# Side-chain changes in a nanobody against an inhibitor I9 domain-containing protein

The target is an inhibitor I9 domain-containing protein from Bacteroidales.

Target sequence, possibly a single domain of the protein: MDKISFELQREMNSRPFGEFDVIITLMEGVNADSLNLKSYRVLMSNILAARLTAKEVQALAQNEGVEAIEPDAQVGIL

Starting nanobody (VHH), numbered sequentially rather than by an antibody scheme: EVQLLESGGGEVQPGGSLRLSCAASGFTASVAMMSWYRQAPGKQREWVSVILMTGRKYYAESVKGRFTISRDNAKNTLYLQMSSLRAEDTAVYYCAKVVTIDDEIYTYWGQGTLVTVKP

Computed backbone of the complex, before any changes:
């Protein structure tokens, strides 16, 4: 719970069956492949972008290699 | 339109300090992922620091403990406070807005500001 930002938790609560664009921050030295994510993109250093379900976000929050998960603010279609 | 204007570069002695500024327009910087990059002569542009929408801050290992990223929401301005400067910090510093759209990464760049650390 501490790893999931308040805003992301609110979004997941309002759309429990939705998918969420998230920013995932890894603990220092953690290899992103150890997270068993189906797909992700590295933004920089230990910071990833991914699209996950609420269950995937909650499972990822239990991973010791994850420091934080927060919404990926998107510039919509413009 | 998105515009990023860097300033604050200059010449400095080793061990010195500078504060770089990046005035943002066309968007609200406080709700964006904002970053600093740098490019030394003859080298590829490299990441320096990022501030996330939540306010979380991260740094390249080479600058940890010496550089601090921040923003002033009232001025829509991003800052990089640099201290304990070294010759290897000499580079053009770029402010950047990083966004993800449809699983693609897009980066908006400023024009850059030159920092020279004299030997």
């Amino acid at each position: 719970m501490d790893k999931i930002s308040f805003e992301l938790q609110r979004e997941m609560n309002s759309r429990p069956f939705g998918e969420f664009d998230v920013i995932i921050t890894l603990m220092e030295g953690v290899n992103a492949d150890s997270l068993n994510l189906k797909s992700y993109r590295v933004l920089m250093s230990n910071i990833l972008a991914a699209r996950l379900t609420a269950k995937e976000v909650q499972a990822l929050a239990q991973n010791e290699g994850v420091e934080a998960i927060e919404p990926d603010a998107q510039v919509g279609i413009l | 339109e998105v515009q990023l204007l860097e300033s604050g570069g200059g010449e400095v002695q080793p061990g010195g300090s500078l504060r770089l500024s990046c005035a943002a327009s066309g968007f609200t910087a406080s709700v964006a992922m904002m970053s600093w990059y740098r490019q030394a002569p003859g080298k590829q542009r490299e990441w320096v620091s990022v501030i996330l929408m939540t306010g979380r801050k991260y740094y390249a290992e080479s600058v940890k403990g010496r550089f601090t990223i921040s923003r002033d929401n009232a001025k829509n301005t991003l800052y990089l406070q640099m201290s304990s400067l070294r010759a290897e910090d000499t580079a053009v510093y770029y402010c950047a807005k990083v966004v993800t759209i449809d699983d693609e990464i897009y980066t908006y760049w400023g024009q850059g500001t030159l920092v020279t650390v004299k030997p």

All structures and binding effects described here are computed predictions, and none has been measured.

## Candidate 1

S35->E + L52->Y + M53->L + R56->M gives a far poorer predicted binder than the starting design, which remains the reference. The candidate cannot be placed reliably on the target, so its contacts are unknown. In the reference, CDR2 residues L52 and R56 both meet target E70, the latter through a salt bridge. Methionine cannot supply that charge pair, although any of the four changes could be responsible.

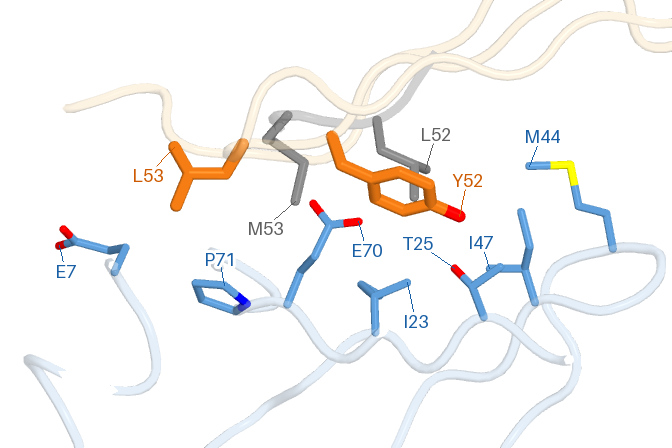
L52->Y and M53->L near target I23, T25 and E70, with old side chains in gray, new ones in orange and target residues in blue. Here and below, any dashes link polar atoms that lie close in one sampled model; some don't hold up in repeat predictions, and the text doesn't count them.

## Candidate 2

With R56->F + Y58->F, the modelled interface deteriorates. No dependable pose emerges, but both CDR2 changes remove polar groups that the reference uses: the charge of R56, paired with target E70, and the hydroxyl of Y58, a residue hydrogen-bonded to target E67. Phenylalanines probably leave these acidic residues without suitable partners.

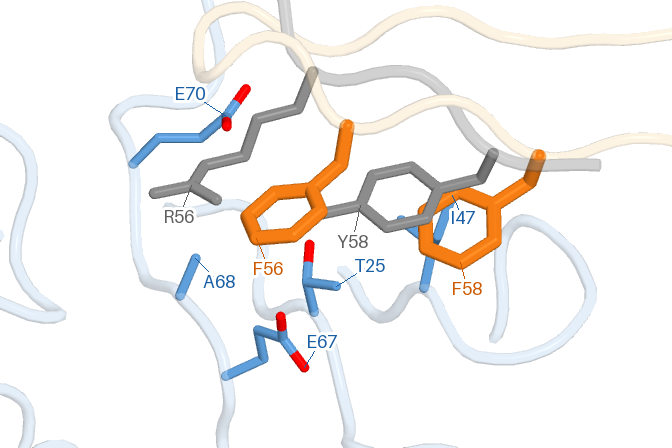
R56->F and Y58->F beside target T25, E67, A68 and E70.

## Candidate 3

T54->S + I101->R improves the modelled interface, and this candidate becomes the reference. In CDR2, serine keeps the hydrogen bond to target E70 while giving up threonine's packing against it. CDR3 position 101, previously without a steady contact, now grazes target G76.

Elsewhere in CDR3, V98 and T100 settle against target M44 and L43 respectively, and D103 no longer sits near the like charge of target D21. The benefit may come from this adjustment of the loop, but neither change can be credited alone.

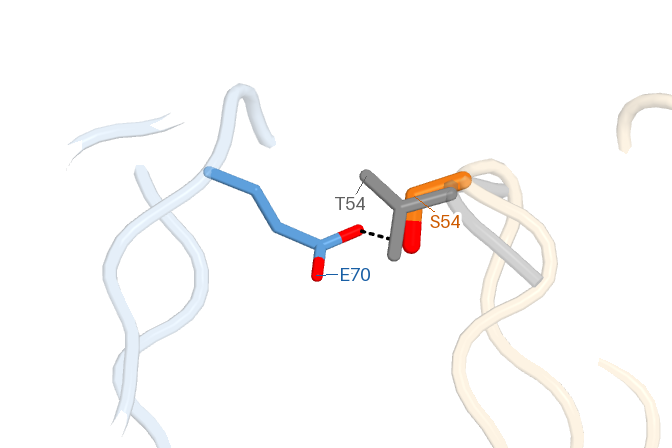
T54->S next to target E70.

## Candidate 4

T28->N + L52->Y makes a much poorer predicted binder and is not retained. In the reference, CDR1 residue T28 has no steady partner, while binder L52 rests against target E70. The candidate has no trustworthy pose, so the contacts do not show which change does the damage.

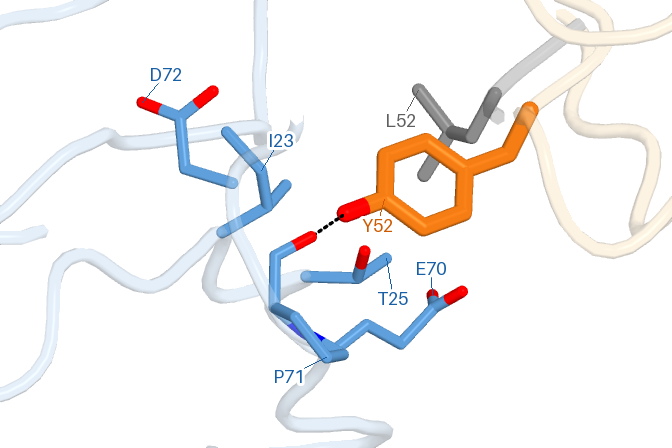
L52->Y among target I23, T25, E70 and D72.

## Candidate 5

After T100->D + E104->G, predicted binding is about the same, and the reference stands. Binder T100 hydrogen-bonds to target D72; aspartate instead forms a salt bridge with target R41 but brings its negative charge close to D72. Attraction and repulsion plausibly offset each other. The glycine gives up only a marginal contact with target R41, and binder M33 loses its contact with target I23.

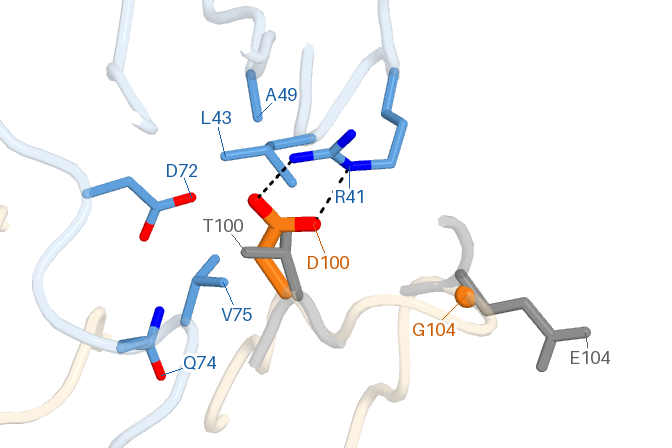
T100->D and E104->G with target R41, L43, D72 and V75.

## Candidate 6

V98->I + D102->G yields a better predicted binder, and both CDR3 changes are carried forward. The contacts do not explain the gain: binder I98 touches target M44 more lightly than valine does, and position 102 has no steady partner before or after. Glycine may let the loop adopt a more comfortable shape, but that is conjecture.

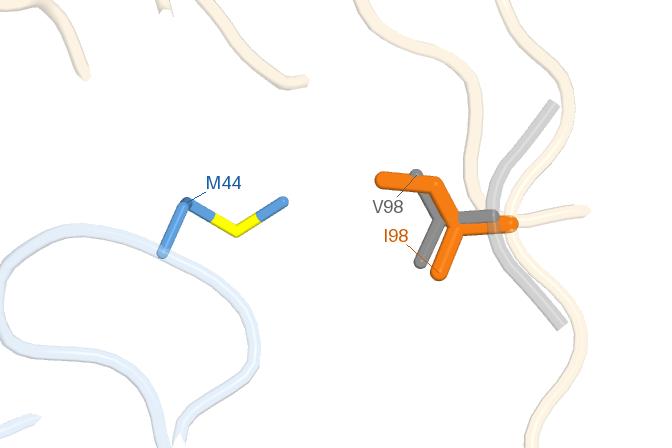
V98->I beside target M44.

## Candidate 7

The modelled interface deteriorates with V31->M + T100->N. Methionine makes fuller contact between CDR1 and target I77. Asparagine retains the hydrogen bond to target D72 but lies against target A49 instead of L43, while binder M53 loses touch with D72. Keeping that hydrogen bond and adding a hydrophobic contact is evidently not enough.

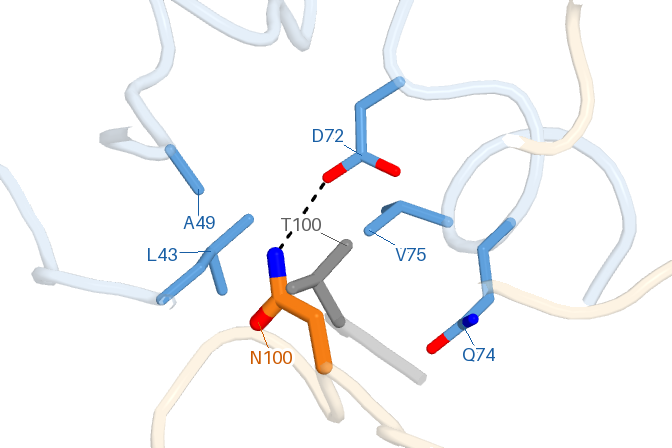
T100->N near target L43, A49 and D72.

## Candidate 8

T100->H + D103->W produces a poorer predicted binder. Locally, both CDR3 residues gain: histidine keeps the hydrogen bond to target D72 and adds a backbone hydrogen bond with target Q74, while tryptophan leans on target R41 and preserves the backbone bond there. However, binder M33, M53 and R56 lose contacts with target I23, D72 and A68 respectively. The bulkier pair may shift the nanobody at the expense of its other loops.

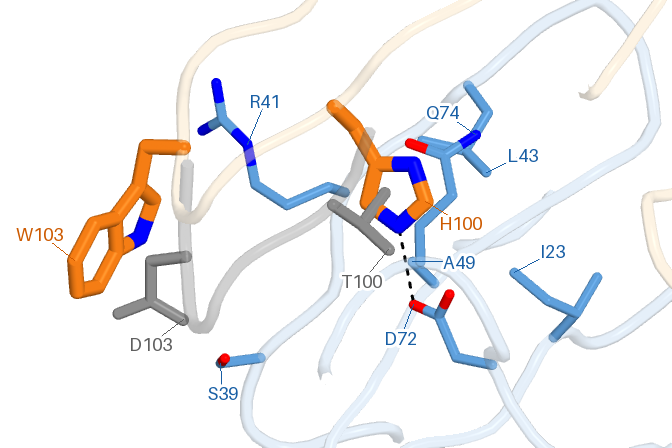
T100->H and D103->W with target R41, L43, D72 and Q74.

## Candidate 9

G26->L + V50->L + S54->N + I105->H is a far poorer predicted binder, with no reliable placement on the target. Three of the changes alter contacts of the reference: binder V50 with target M44, S54 with target E70, and I105 with target R41 and L43. A polar histidine may suit that leucine less well than isoleucine does, but the effects cannot be separated.

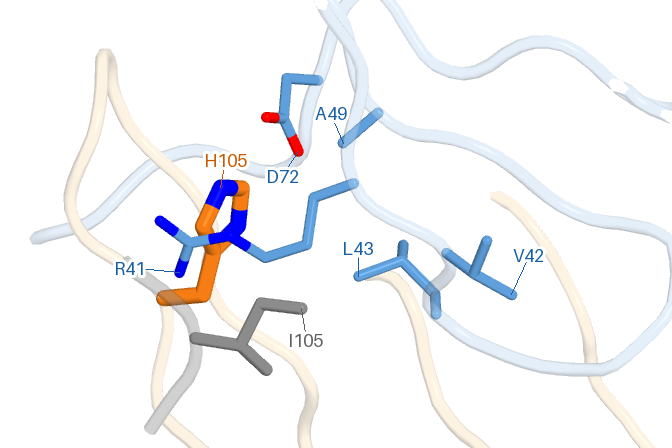
I105->H near target R41, V42 and L43.

## Candidate 10

With V31->I + L52->I, the modelled interface deteriorates. Binder position 31 exchanges a faint contact with target I77 for one with Q74. At binder position 52, leucine's firm contact with target E70 gives way to glancing contacts with I23 and E70, although binder M53 now reaches I23. Isoleucine branches closer to the backbone than leucine and may fit this surface less well.

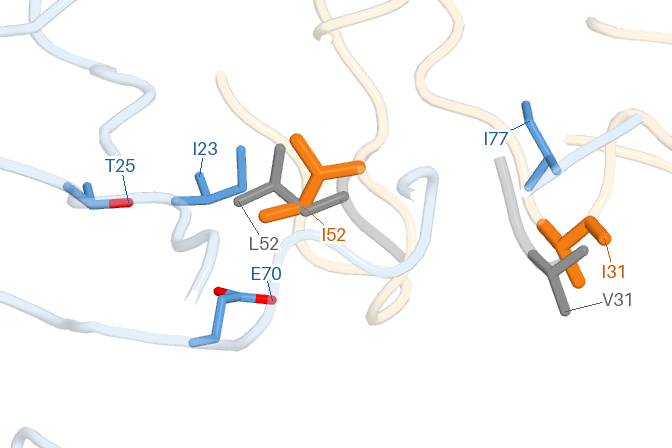
L52->I and V31->I with target I23, E70 and I77.

## Candidate 11

V31->D + A32->G + M33->L + E104->G improves the modelled interface and supplies the new reference. In CDR1, D31 lies against target V75, whereas valine only brushes target I77. Binder G32 lightly meets target A73, and L33 preserves methionine's hydrophobic contacts with target I23 and L43. Binder M53 loses its contact with target D72.

Binder position 104 stays at the fringe of target R41, and its glycine also appears in the neutral candidate 5. This points tentatively to the reshaped CDR1 as the source of the gain.

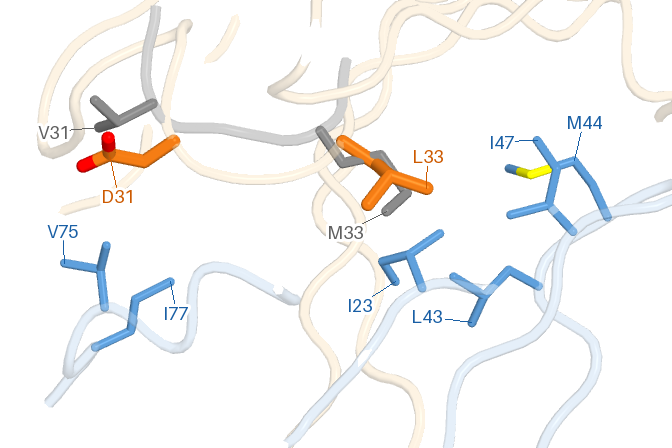
M33->L and V31->D with target I23, L43, V75 and I77.

## Candidate 12

A29->S + M53->P gives a better predicted binder, which takes over as the reference. Binder position 29 gains light contacts with target Q74 and V75, and proline rests on target I23 where methionine meets A73.

The more telling differences lie elsewhere. Binder G26 and T28 form backbone-to-backbone hydrogen bonds with target L78 and G76, and framework V2 meets target I77. Securing the target's C-terminal segment appears to outweigh the contacts that binder L33, W47 and Y58 lose with target I23, S45 and I47 respectively. Either change might promote this arrangement.

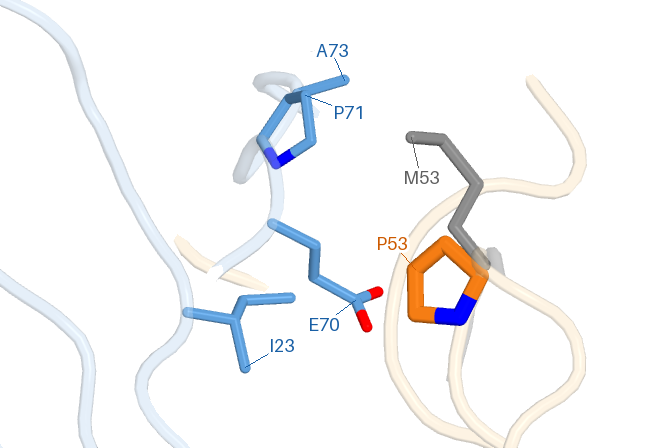
M53->P near target I23, E70, P71 and A73.

## Candidate 13

The modelled interface deteriorates sharply with F27->I + Y58->T. Binder F27 lies against target V75 and I77, whereas isoleucine only skims L78. Threonine seems too short to replace binder Y58, losing its hydrogen bond to target E67 and its close fit against T25. The CDR1 backbone bonds to target G76 and L78 also disappear, so two separate parts of the interface suffer together.

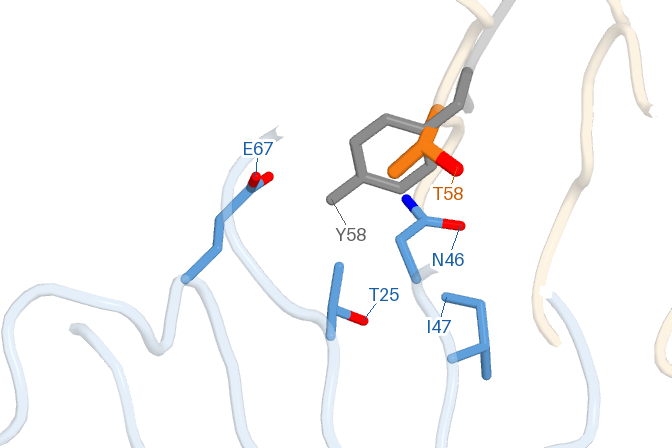
Y58->T beside target T25, N46, I47 and E67.

## Candidate 14

G26->A + Y58->E results in a much poorer predicted binder. Glutamate still reaches target T25, but replaces the hydrogen bond to target E67 with a probably repulsive pairing of negative charges. Alanine loses glycine's backbone bond to target L78, and the bond between binder T28 and target G76 goes too. Glycine may permit a backbone shape needed for this pairing, though its role is not isolated.

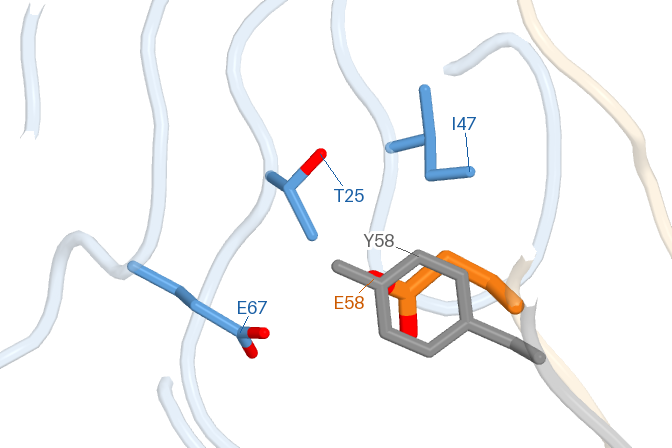
Y58->E beside target T25, I47 and E67.

## Candidate 15

Under D31->I + T100->S + G104->D + I105->V, the modelled interface deteriorates severely. Serine hydrogen-bonds to target R41, abandoning threonine's bonds to target D72 and the V75 backbone. Binder I31 only grazes target A73, against which aspartate sits closely, and binder L33 and I98 both lose target M44. Contacts at binder positions 104 and 105 are essentially unaltered, making 31 and 100 the likelier causes.

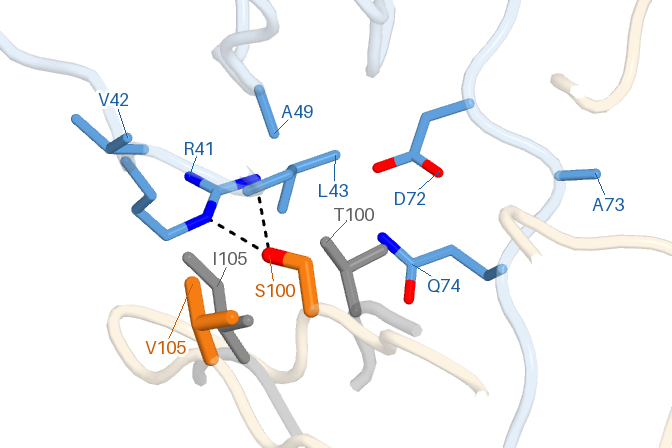
T100->S and I105->V with target R41, L43 and D72.

## Candidate 16

G26->A + L52->K + G104->Y + Y108->F is a far poorer predicted binder, and its pose is too uncertain to interpret. In the reference, binder G26 and Y108 hold target L78 and I77, L52 meets target E70, and G104 is peripheral. Lysine might seem a natural partner for that glutamate, but any attraction fails to rescue this combination.

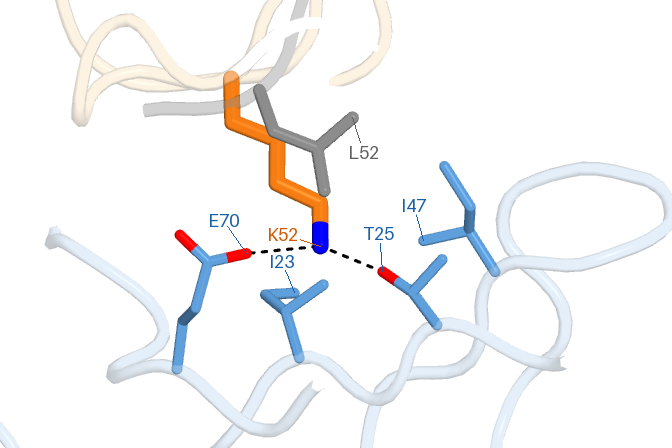
L52->K near target I23, T25, I47 and E70.

## Candidate 17

T100->D + I105->V makes a poorer predicted binder. Valine retains isoleucine's contacts with target R41 and L43. Aspartate again pairs with R41 while approaching the like charge of target D72, and here it also forfeits threonine's backbone bond to target V75. Binder V2, G26 and F27 each lose a contact with the target's C-terminal segment. The exchange tolerated in candidate 5 may cost more once that segment is engaged.

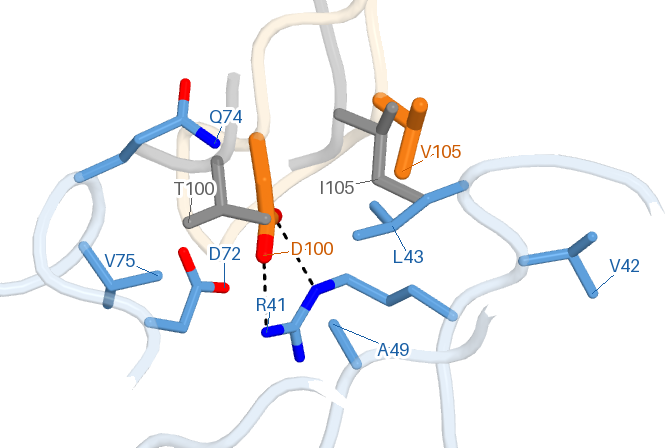
T100->D and I105->V with target R41, L43, D72 and V75.

## Candidate 18

With S29->D + Y108->N, the modelled interface deteriorates greatly. Aspartate loses serine's light contacts with target Q74 and V75, and asparagine cannot reproduce tyrosine's contact with target I77. Binder V2 and T28 also lose packing against target I77 and G76. A looser hold on this segment is the likely cost, and a salt bridge gained between binder R56 and target E70 does not compensate.

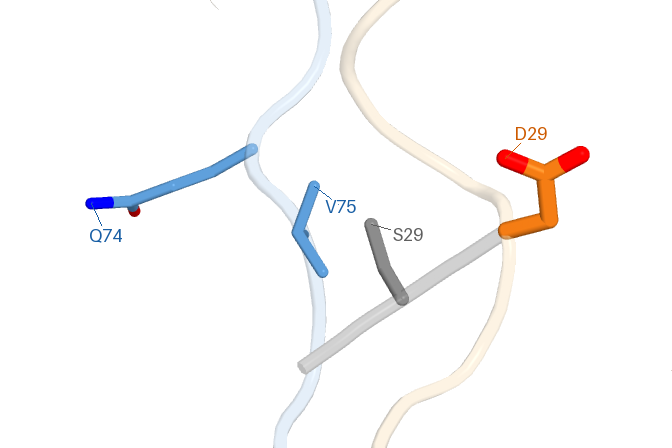
S29->D near target Q74 and V75.

## Candidate 19

L52->Y + Y58->K leaves predicted binding essentially unchanged, so the reference is kept. Binder Y52 maintains leucine's contact with target E70, reaches I23 and I47, and hydrogen-bonds to T25. Binder K58 still meets target T25 and replaces the hydrogen bond to E67 with a salt bridge. Losses elsewhere, including the backbone bond between binder S54 and target E70, may balance these gains. Tyrosine can therefore fit at binder position 52 in this setting, despite candidates 1 and 4.

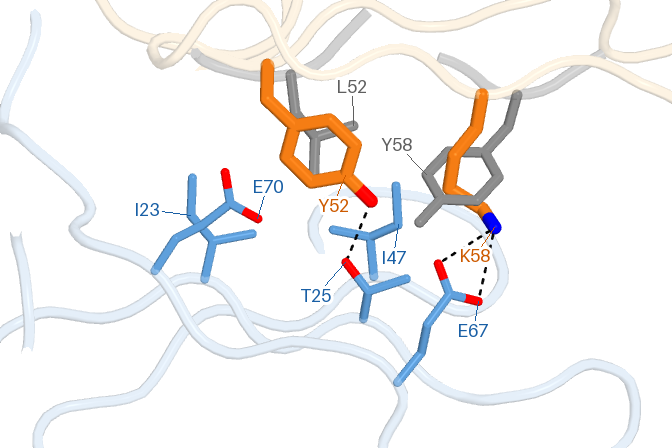
L52->Y and Y58->K with target I23, T25, I47, E67 and E70.

## The final design and what the predictions favor

The best design overall is candidate 12: EVQLLESGGGEVQPGGSLRLSCAASGFTSSDGLMSWYRQAPGKQREWVSVILPSGRKYYAESVKGRFTISRDNAKNTLYLQMSSLRAEDTAVYYCAKIVTRGDGIYTYWGQGTLVTVKP

It carries A29->S + V31->D + A32->G + M33->L + M53->P + T54->S + V98->I + I101->R + D102->G + E104->G. It is a far better predicted binder than the starting nanobody, and its interface is modelled with confidence.

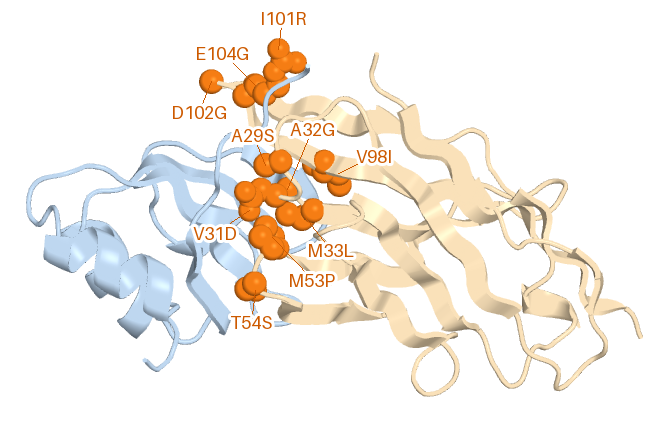
The whole final complex, with the target in pale blue, the binder in pale orange and side chains that differ from the start as orange spheres.

The predictions favor hydrophobic cover for target L43 and M44, supplied by binder L33, W47, V50, I98 and I105, with P53 against target I23. They also favor holding the target's V75 to L78 segment through backbone hydrogen bonds from binder G26, T28 and T100, flanked by V2 and the aromatic rings of F27 and Y108.

Target E67, E70 and D72 are best served by hydrogen-bond donors or positive charges: binder S54, R56, Y58 and T100, with leucine alongside at 52. Binder position 58 appears to need both reach and a group that complements E67, as tyrosine provides, or lysine in the company of Y52. No candidate that replaces binder T100 improves on its reference.

Although the changes are always tested in groups, the predictions argue against an acidic or short side chain at binder position 58, removing the charge at 56, adding bulk at 100 and 103 together, and replacing G26 or the rings at 27 and 108. They favor changes that let all three binder loops stay engaged over a local contact gained at another loop's expense.